The surface we were trying to cover belongs to the protein component of ribonuclease P from an unclassified Treponema. It is a patch of aromatic side chains, contributed by strands and a loop, beside the end of a helix and a tail rich in lysine and arginine. Our binder was a nanobody. Every structure and outcome here was computed with a structural model, so take each as plausible but untested.

Here is the target: MSFRFRKCERLKDKKEIQRLFKEGKKCSCEGAKLFFQGNHLSHNRVVFTCARNYGNAVQRNYSRRLSREAYRLMKHQLFSGYDIVVLIYPGKDEFQERLKQLQVLFKKAGLLRRTE

And here is the starting nanobody: EVQLVESGGGLVQAGGSLRLSCAASGFTGEILVTTWYRQAPGKEREWVAAINNFGNIEYADSVKGRFTISRDNSKNTVYLQMNSLKPEDTAVYYCNVLYRAGPDPVDDYWGQGTQVTVSS

Folding the sequences together gives this model.
């Protein structure tokens, strides 16, 4: 069975996304950036985006899907109540590397509650 | 020099209460997350509860409703109030902070631990 983001866990509104880029807190790692801000919800909302010139549409769609898959594996380790944009820069689209990038970003942001 | 000092452990009867403290000193930068872990003899270290610098709190399922994490910023101290203690809660309790001293890097710091023993 394939698991997807629930609709309520997706950040979709362009105005909200632009607000995060402009006003959100930031952190970065090799190949990715994180923008985030508290929301007033009991859950996180996240969107995965690719940087300009990431590649063609097929590569960009694959990268976003890979990122959502990695997120589903680790999202239970996060504090709740944040709107989140993840910006992925050109690089290798490998699951283990993407998972590591997300873990590093969320750790630097103080959003990873450390289950280990 | 940064230091974490746990205190408040001890021997208590089942059903009793203890309050653990994690006092932080020498942290001039930003403490991002403070986390309580515990480790019983012969077992892996277990995540218990965490509070971040925004005030968000999470608990392990095994302690929800019994343990309460809180922070006193004036004392730079995080507390773990442990109520309705069970023998299964017997462990060394460790405080961990995720700390950013400057723009990079972010590092973990551990206290020495405090023993909690719950008698049946």
């Amino acid at each position: 069975m394939s698991f997807r983001f629930r609709k309520c866990e997706r950040l979709k509104d362009k105005k909200e996304i632009q607000r995060l880029f402009k006003e959100g807190k930031k952190c970065s790692c090799e190949g990715a950036k994180l923008f985030f801000q508290g929301n007033h919800l009991s859950h996180n909302r996240v969107v995965f985006t690719c940087a300009r010139n990431y590649g063609n549409a097929v590569q960009r769609n694959y990268s976003r899907r890979l990122s959502r898959e990695a997120y589903r594996l680790m999202k239970h380790q996060l504090f709740s109540g944040y709107d989140i944009v993840v910006l992925i820069y050109p690089g290798k689209d490998e699951f283990q590397e993407r998972l590591k990038q997300l873990q590093v970003l969320f750790k630097k942001a103080g959003l990873l509650r450390r289950t280990e | 020099e940064v230091q974490l000092v746990e205190s408040g452990g001890g021997l208590v009867q089942a059903g009793g209460s203890l309050r653990l403290s994690c006092a932080a000193s020498g942290f001039t930068g930003e403490i991002l997350v403070t986390t309580w872990y515990r480790q019983a003899p012969g077992k892996e270290r277990e995540w218990v509860a965490a509070i971040n610098n925004f005030g968000n709190i999470e608990y392990a399922d095994s302690v929800k409703g019994r343990f309460t994490i809180s922070r006193d910023n004036s004392k730079n101290t995080v507390y773990l109030q442990m109520n309705s203690l069970k023998p299964e809660d017997t462990a060394v309790y460790y405080c961990n902070v995720l700390y950013r001293a400057g723009p990079d890097p972010v590092d973990d710091y551990w206290g020495q631990g405090t023993q909690v023993t719950v008698s049946s």

Numbering runs sequentially along each chain, with no antibody scheme. At the start, the nanobody's CDR2 covered target F79 and Y82, its framework W47 lay against target R113 and R114, and its CDR3 reached target K107 and K108. A script chose the mutations. Each design was built from and compared with the best one so far, which I'll call the reference.

## Design 1: L32I/T35P

We began in CDR1 with L32I/T35P. L32 only grazed target K107, K108 and G110, and T35 only grazed target R113. If these mutations were made, binding would probably be compromised. The model could not place the nanobody reliably. Proline may have disturbed the strand by removing a backbone hydrogen-bond donor, but the two changes were not separated.

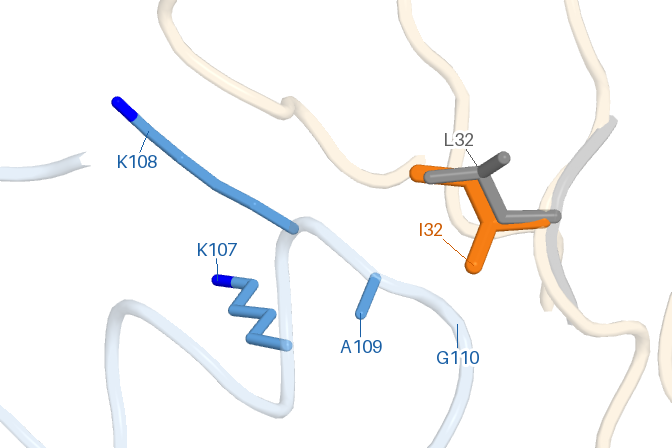
L32I overlaid on the reference pose near target K107, K108 and G110, with the old side chain gray, the new one orange and target residues blue. Dashes in these pictures mark polar contacts in a single prediction; only those that persist from model to model count as bonds in the text.

## Design 2: N52L

N52L changed a CDR2 asparagine that rested on target F79 and hydrogen-bonded to target Y82 and the G110 backbone. It left the nanobody a weaker predicted binder, with no dependable pose. Leucine is about the same size but has no polar group, so losing those bonds is the likely explanation.

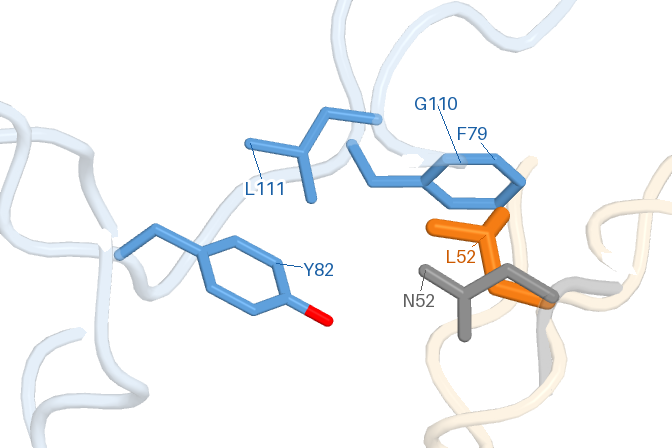
N52L overlaid on the reference pose, among target F79, Y82, G110 and L111.

## Design 3: L98E

In CDR3, L98 leaned on target K107. In this nanobody, L98E reduced predicted binding. You might have expected a salt bridge to the lysine, but no trustworthy complex emerged. Perhaps nonpolar contact with the lysine's hydrocarbon stem was worth more than an opposite charge.

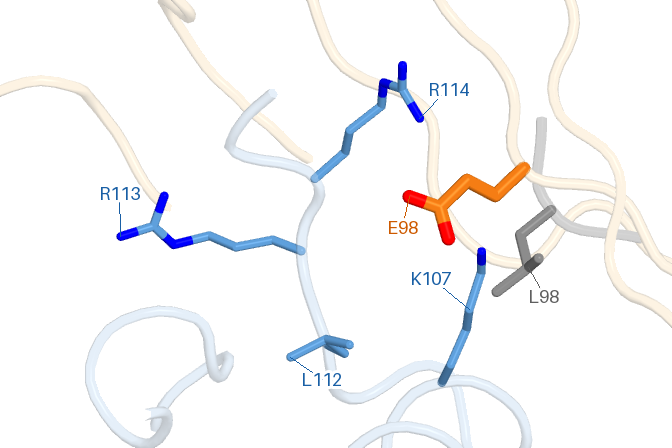
L98E beside target K107, L112, R113 and R114.

## Design 4: L32D/R100Q

L32D/R100Q put an acid at the lightly engaged L32 and replaced R100, which hydrogen-bonded to the backbone of target K108. The verdict on this target: probable impairment. With the placement uncertain, contacts could not say why. Glutamine may have been too short to reach that backbone, or aspartate may have unsettled CDR1.

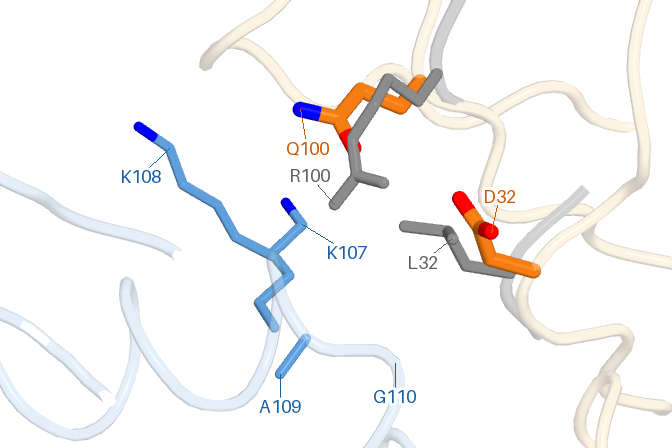
L32D/R100Q overlaid on the reference pose, alongside target K107 through G110.

## Design 5: F54Y/V106T

F54Y/V106T involved two loops. F54, in CDR2, nestled against target K25, F36 and Y82, while V106, in CDR3, touched target K108. With this pair, the prediction went, the reference would be outperformed.

Y54 kept all three neighbors, and T106 had no lasting contact with the target. Tyrosine preserves the ring while adding a hydroxyl, and threonine may suit an exposed site, but neither could claim the gain alone. This design became the reference.

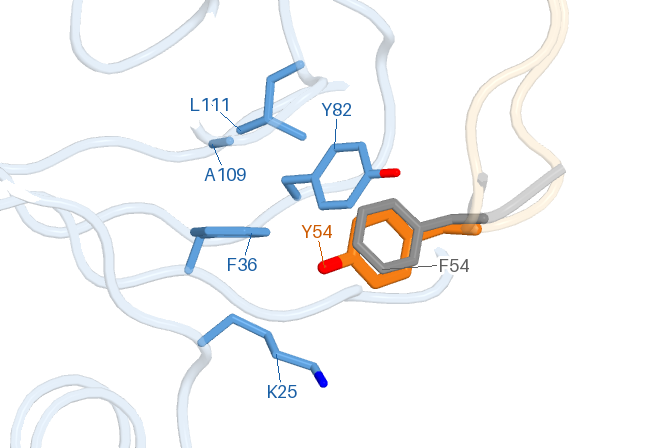
F54Y among target K25, F36, Y82, A109 and L111.

## Design 6: E58Q

E58Q removed the charge from a CDR2 glutamate lying against target F79 and R113. Were it made, binding would probably be severely compromised. The model no longer settled on a pose. Lost attraction to the arginine might have contributed in this version of the loop, though no salt bridge had been seen there.

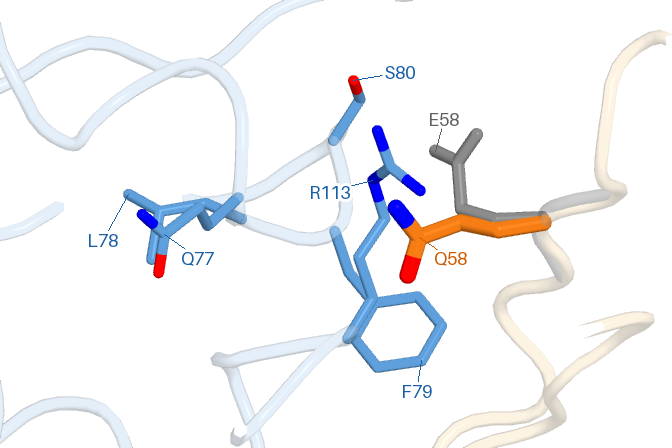
E58Q overlaid on the reference pose, near target F79, S80 and R113.

## Design 7: N56S/E58Q

N56S/E58Q combined that same glutamine with a change at N56, which touched target F79 and Y82 and hydrogen-bonded to Y82 and the target's S80 backbone. The pair left the nanobody a stronger predicted binder.

S56 kept both aromatic contacts and the bond to Y82 but let go of S80, and Q58 kept the glutamate's partners. Binder Y54 gained a hydrogen bond to the backbone of target A109 and moved off Y82, while binder L32 loosened from target G110.

Notice that only the serine separated this design from the previous one. A smaller residue at 56 may have let CDR2 settle in a way that accommodated glutamine, although N56S was never tried by itself. Both mutations joined the reference.

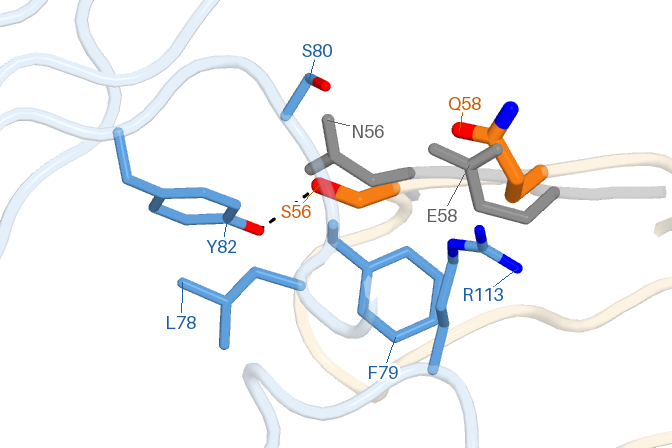
N56S/E58Q with target F79, S80, Y82 and R113.

## Design 8: V33L/L98D

V33L/L98D enlarged V33, which sat on target F79 and G110, and put an acid in place of the leucine against target K107. Here the mutations reduced modelled binding.

Yet D98 formed salt bridges with target K107 and R114. L33 kept F79 but traded G110 for R114, which also met binder T35 and Q58. Binder Y54 regained target Y82 but lost its A109 bond, binder W47 stopped packing against target R113, and binder A50 left F79. The new charge pairs apparently did not pay for that rearrangement.

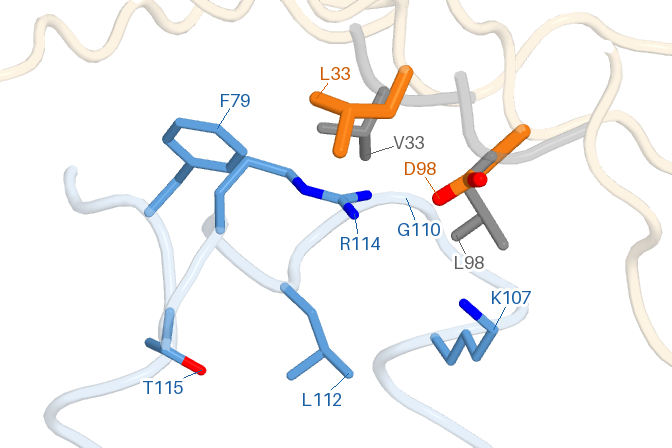
V33L/L98D with target F79, K107, G110 and R114.

## Design 9: I51F/S56D

I51F/S56D changed I51, which just brushed target F79, and the serine bonded to target Y82. The call for binding: probable impairment. F51 stayed peripheral, D56 kept the serine's contacts, and binder D108 gained a salt bridge to target K107, so the contacts did not explain the loss. Partly burying a charge or crowding the loop might.

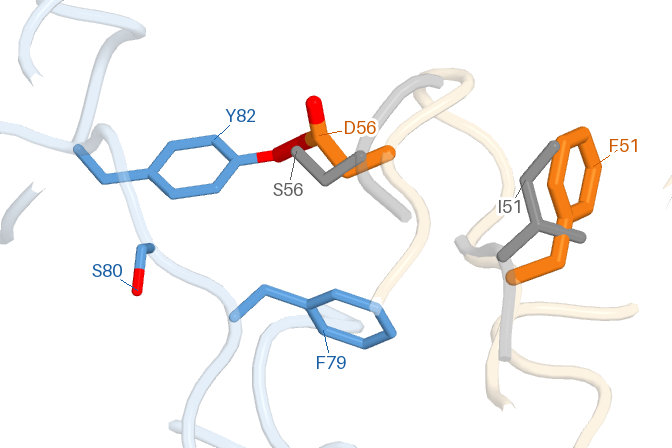
I51F/S56D near target F79, S80 and Y82.

## Design 10: D107E

D107E lengthened a CDR3 acid that had no persistent partner on the target. If it went ahead, the reference was expected to be roughly matched. E107 found no partner either, as seems reasonable for a conservative change outside the interface. It was not carried forward.

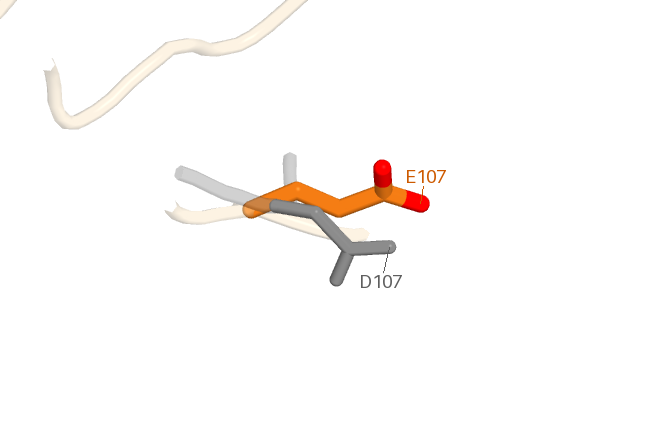
D107E, with no target residue close enough to draw.

## Design 11: T35S/Y54N

T35S/Y54N trimmed T35, on the fringe of target R113, and replaced the tyrosine that lay on target K25 and F36 and bonded to the A109 backbone. If both were made, binding would probably suffer badly. No convincing pose remained. I suspect the missing ring, since asparagine covers much less surface, but T35S could have contributed.

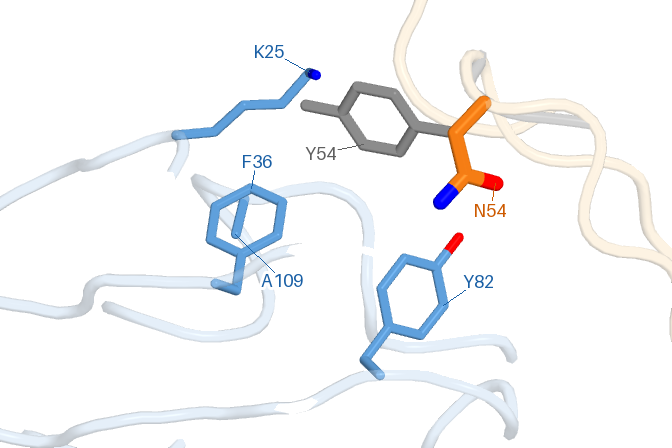
Y54N overlaid on the reference pose, facing target K25, F36, Y82 and A109.

## Design 12: L32R/A50K

L32R/A50K brought positive charges to the peripheral L32 and to A50, whose methyl group met target F79. It left the nanobody a far weaker predicted binder that could not be positioned with confidence. Lysine probably lacked room against F79, and both charges may have been unwelcome near so basic a surface.

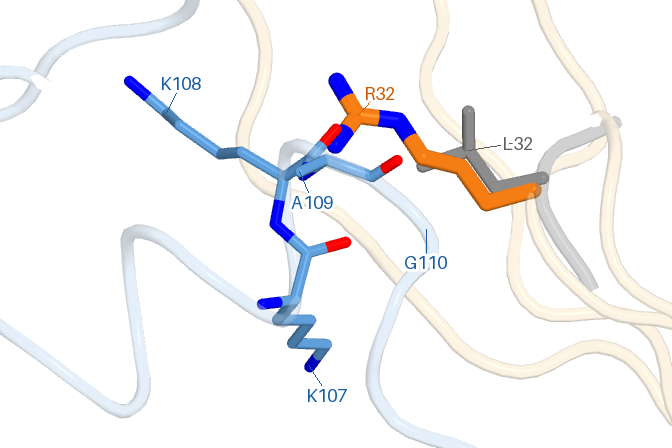
L32R overlaid on the reference pose, beside target K107 through G110.

## Design 13: A50V/Y54T

A50V/Y54T put branched side chains in place of the alanine on target F79 and the tyrosine on target K25 and F36. In this nanobody, that sharply reduced computed binding, and the pose became uncertain. Valine may have crowded one site, or threonine may have left a gap at the other.

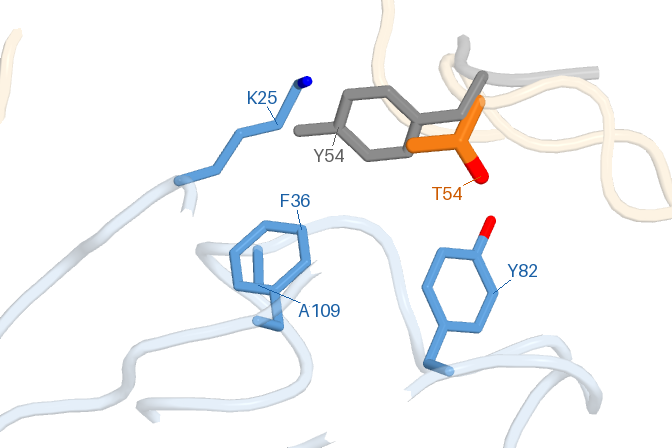
Y54T overlaid on the reference pose, with target K25, F36, Y82 and A109.

## Design 14: S56A

S56A removed just the hydroxyl that bonded to target Y82. The forecast on this target: probable impairment. A56 still touched target F79 and Y82, and binder W110 picked up target R114, but the bond was gone, as was the one from binder Y54 to target A109. Asparagine and aspartate had also bonded to Y82, so serine's advantage probably lay in doing so while staying small and neutral.

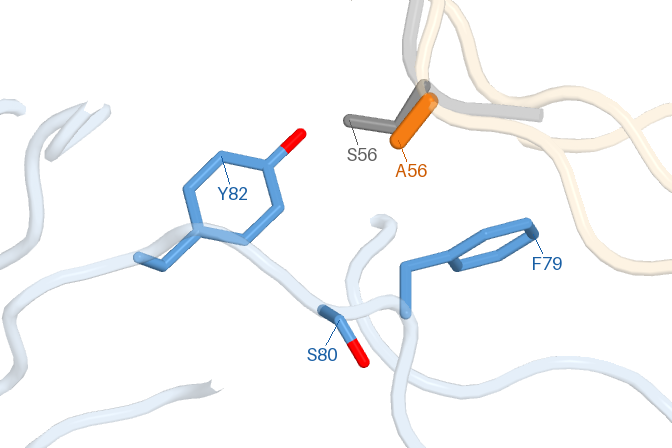
S56A next to target F79, S80 and Y82.

## Design 15: L32E/N52T

L32E/N52T altered the marginal L32 together with the asparagine that linked target Y82 and G110. If it went ahead, the reference was predicted to remain much the better binder. The model found no reliable arrangement. Threonine is polar but likely could not span both partners as an amide did; the glutamate's share was unknown.

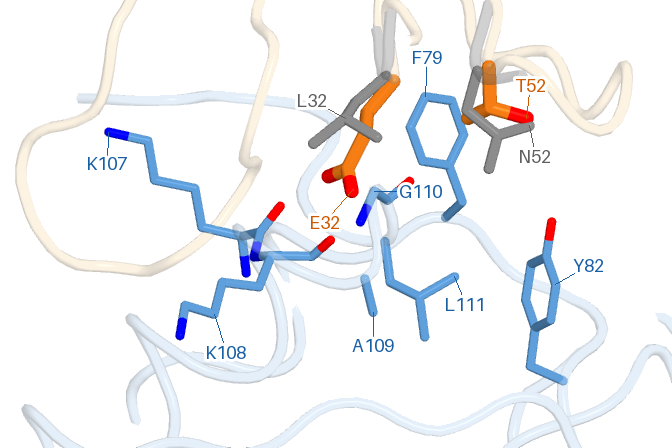
L32E/N52T overlaid on the reference pose, with target F79, Y82, K108 and G110.

## Design 16: I57R

I57R replaced a CDR2 isoleucine that only skimmed target F79. If it were made, binding would probably be about untouched. R57 skimmed the same residue, suggesting that this side chain pointed mostly away from the interface. The reference kept its isoleucine.

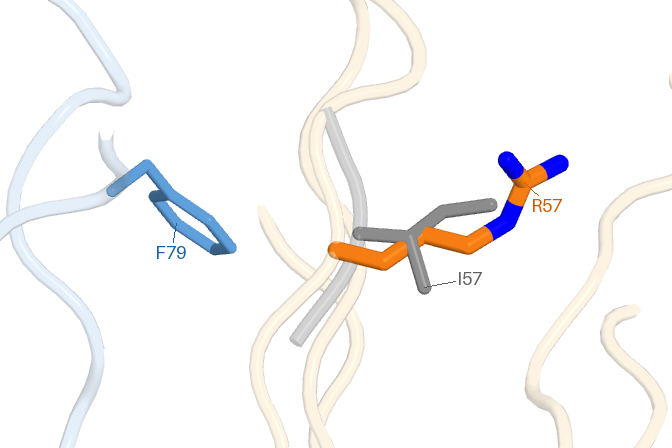
I57R near target F79.

## Design 17: N52D/P103Y

N52D/P103Y changed the asparagine bonded to target Y82 and G110, plus a CDR3 proline in glancing contact with target K108. It left the nanobody a much weaker binder in the model, without a credible pose. Aspartate has asparagine's shape but cannot donate a hydrogen bond to a backbone carbonyl, which may have mattered. Losing the proline could also have reshaped CDR3.

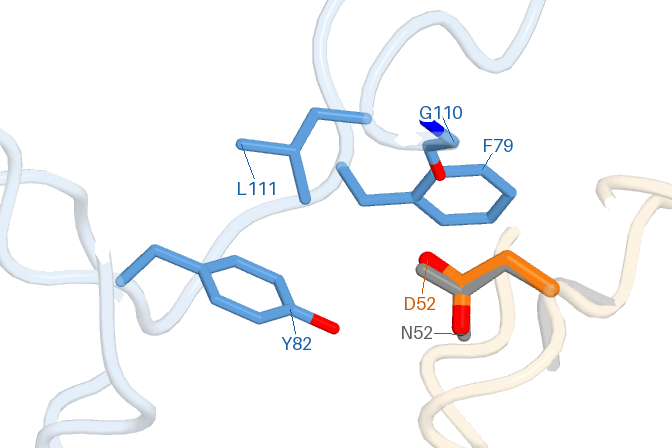
N52D overlaid on the reference pose, among target F79, Y82, G110 and L111.

## Design 18: Y54I/S56V

Y54I/S56V made two residues aliphatic: the tyrosine against target K25, F36 and A109, and the serine against target F79 and Y82. The pair greatly reduced predicted binding, and no clear placement survived. Removing a flat ring and two hydroxyls at once probably cost both packing and hydrogen bonding.

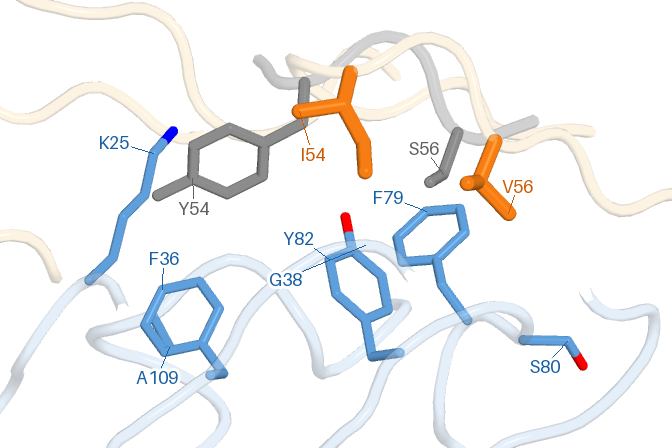
Y54I/S56V with target K25, F36, F79, Y82 and A109.

## Design 19: N53R

N53R changed a CDR2 asparagine that made no regular contact with the target. The verdict: probable improvement. R53 made none either, but its neighbor Y54 gained packing against target L111. The effect may therefore have been indirect, through the shape of the loop. This design became the reference.

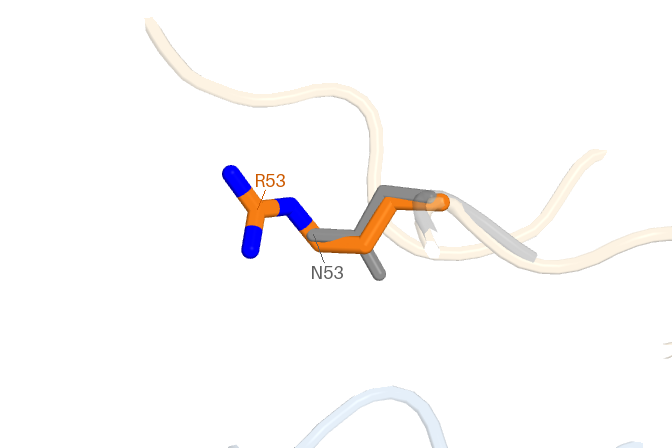
N53R, with no target residue near enough to show.

## What this target wants

The best design overall carried N53R/F54Y/N56S/E58Q/V106T. It was predicted to bind far better than the start, with moderate confidence in its modelled interface.

Here is its sequence: EVQLVESGGGLVQAGGSLRLSCAASGFTGEILVTTWYRQAPGKEREWVAAINRYGSIQYADSVKGRFTISRDNSKNTVYLQMNSLKPEDTAVYYCNVLYRAGPDPTDDYWGQGTQVTVSS

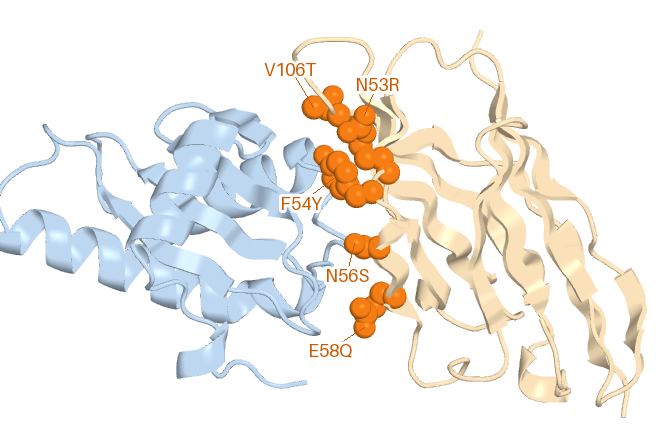
The final complex, with the target pale blue, the nanobody pale orange and side chains that differ from the start as orange spheres.

So what did the predictions favor? Above all, a CDR2 fitted closely to the aromatic patch. That meant an asparagine at 52 linking target Y82 and G110, and a small hydroxyl at 56 bonded to Y82. It also meant a ring at 54, where tyrosine ended up against target K25, F36, Y82 and L111 and bonded to the A109 backbone. Glutamine at 58 was favored only alongside S56, and arginine at 53 seemed to help indirectly.

Around that core, the favored designs kept compact V33 and A50 on target F79, and W47, which was never varied, on target R113 and R114. In CDR3, nonpolar L98 met target K107, while R100 and P105 met target K108.

The predictions argued against replacing N52, removing the hydroxyl at 56, or putting an acid at 98, even one that made salt bridges. On the evidence of paired mutations only, they also discouraged enlarging A50 or giving up the ring at 54.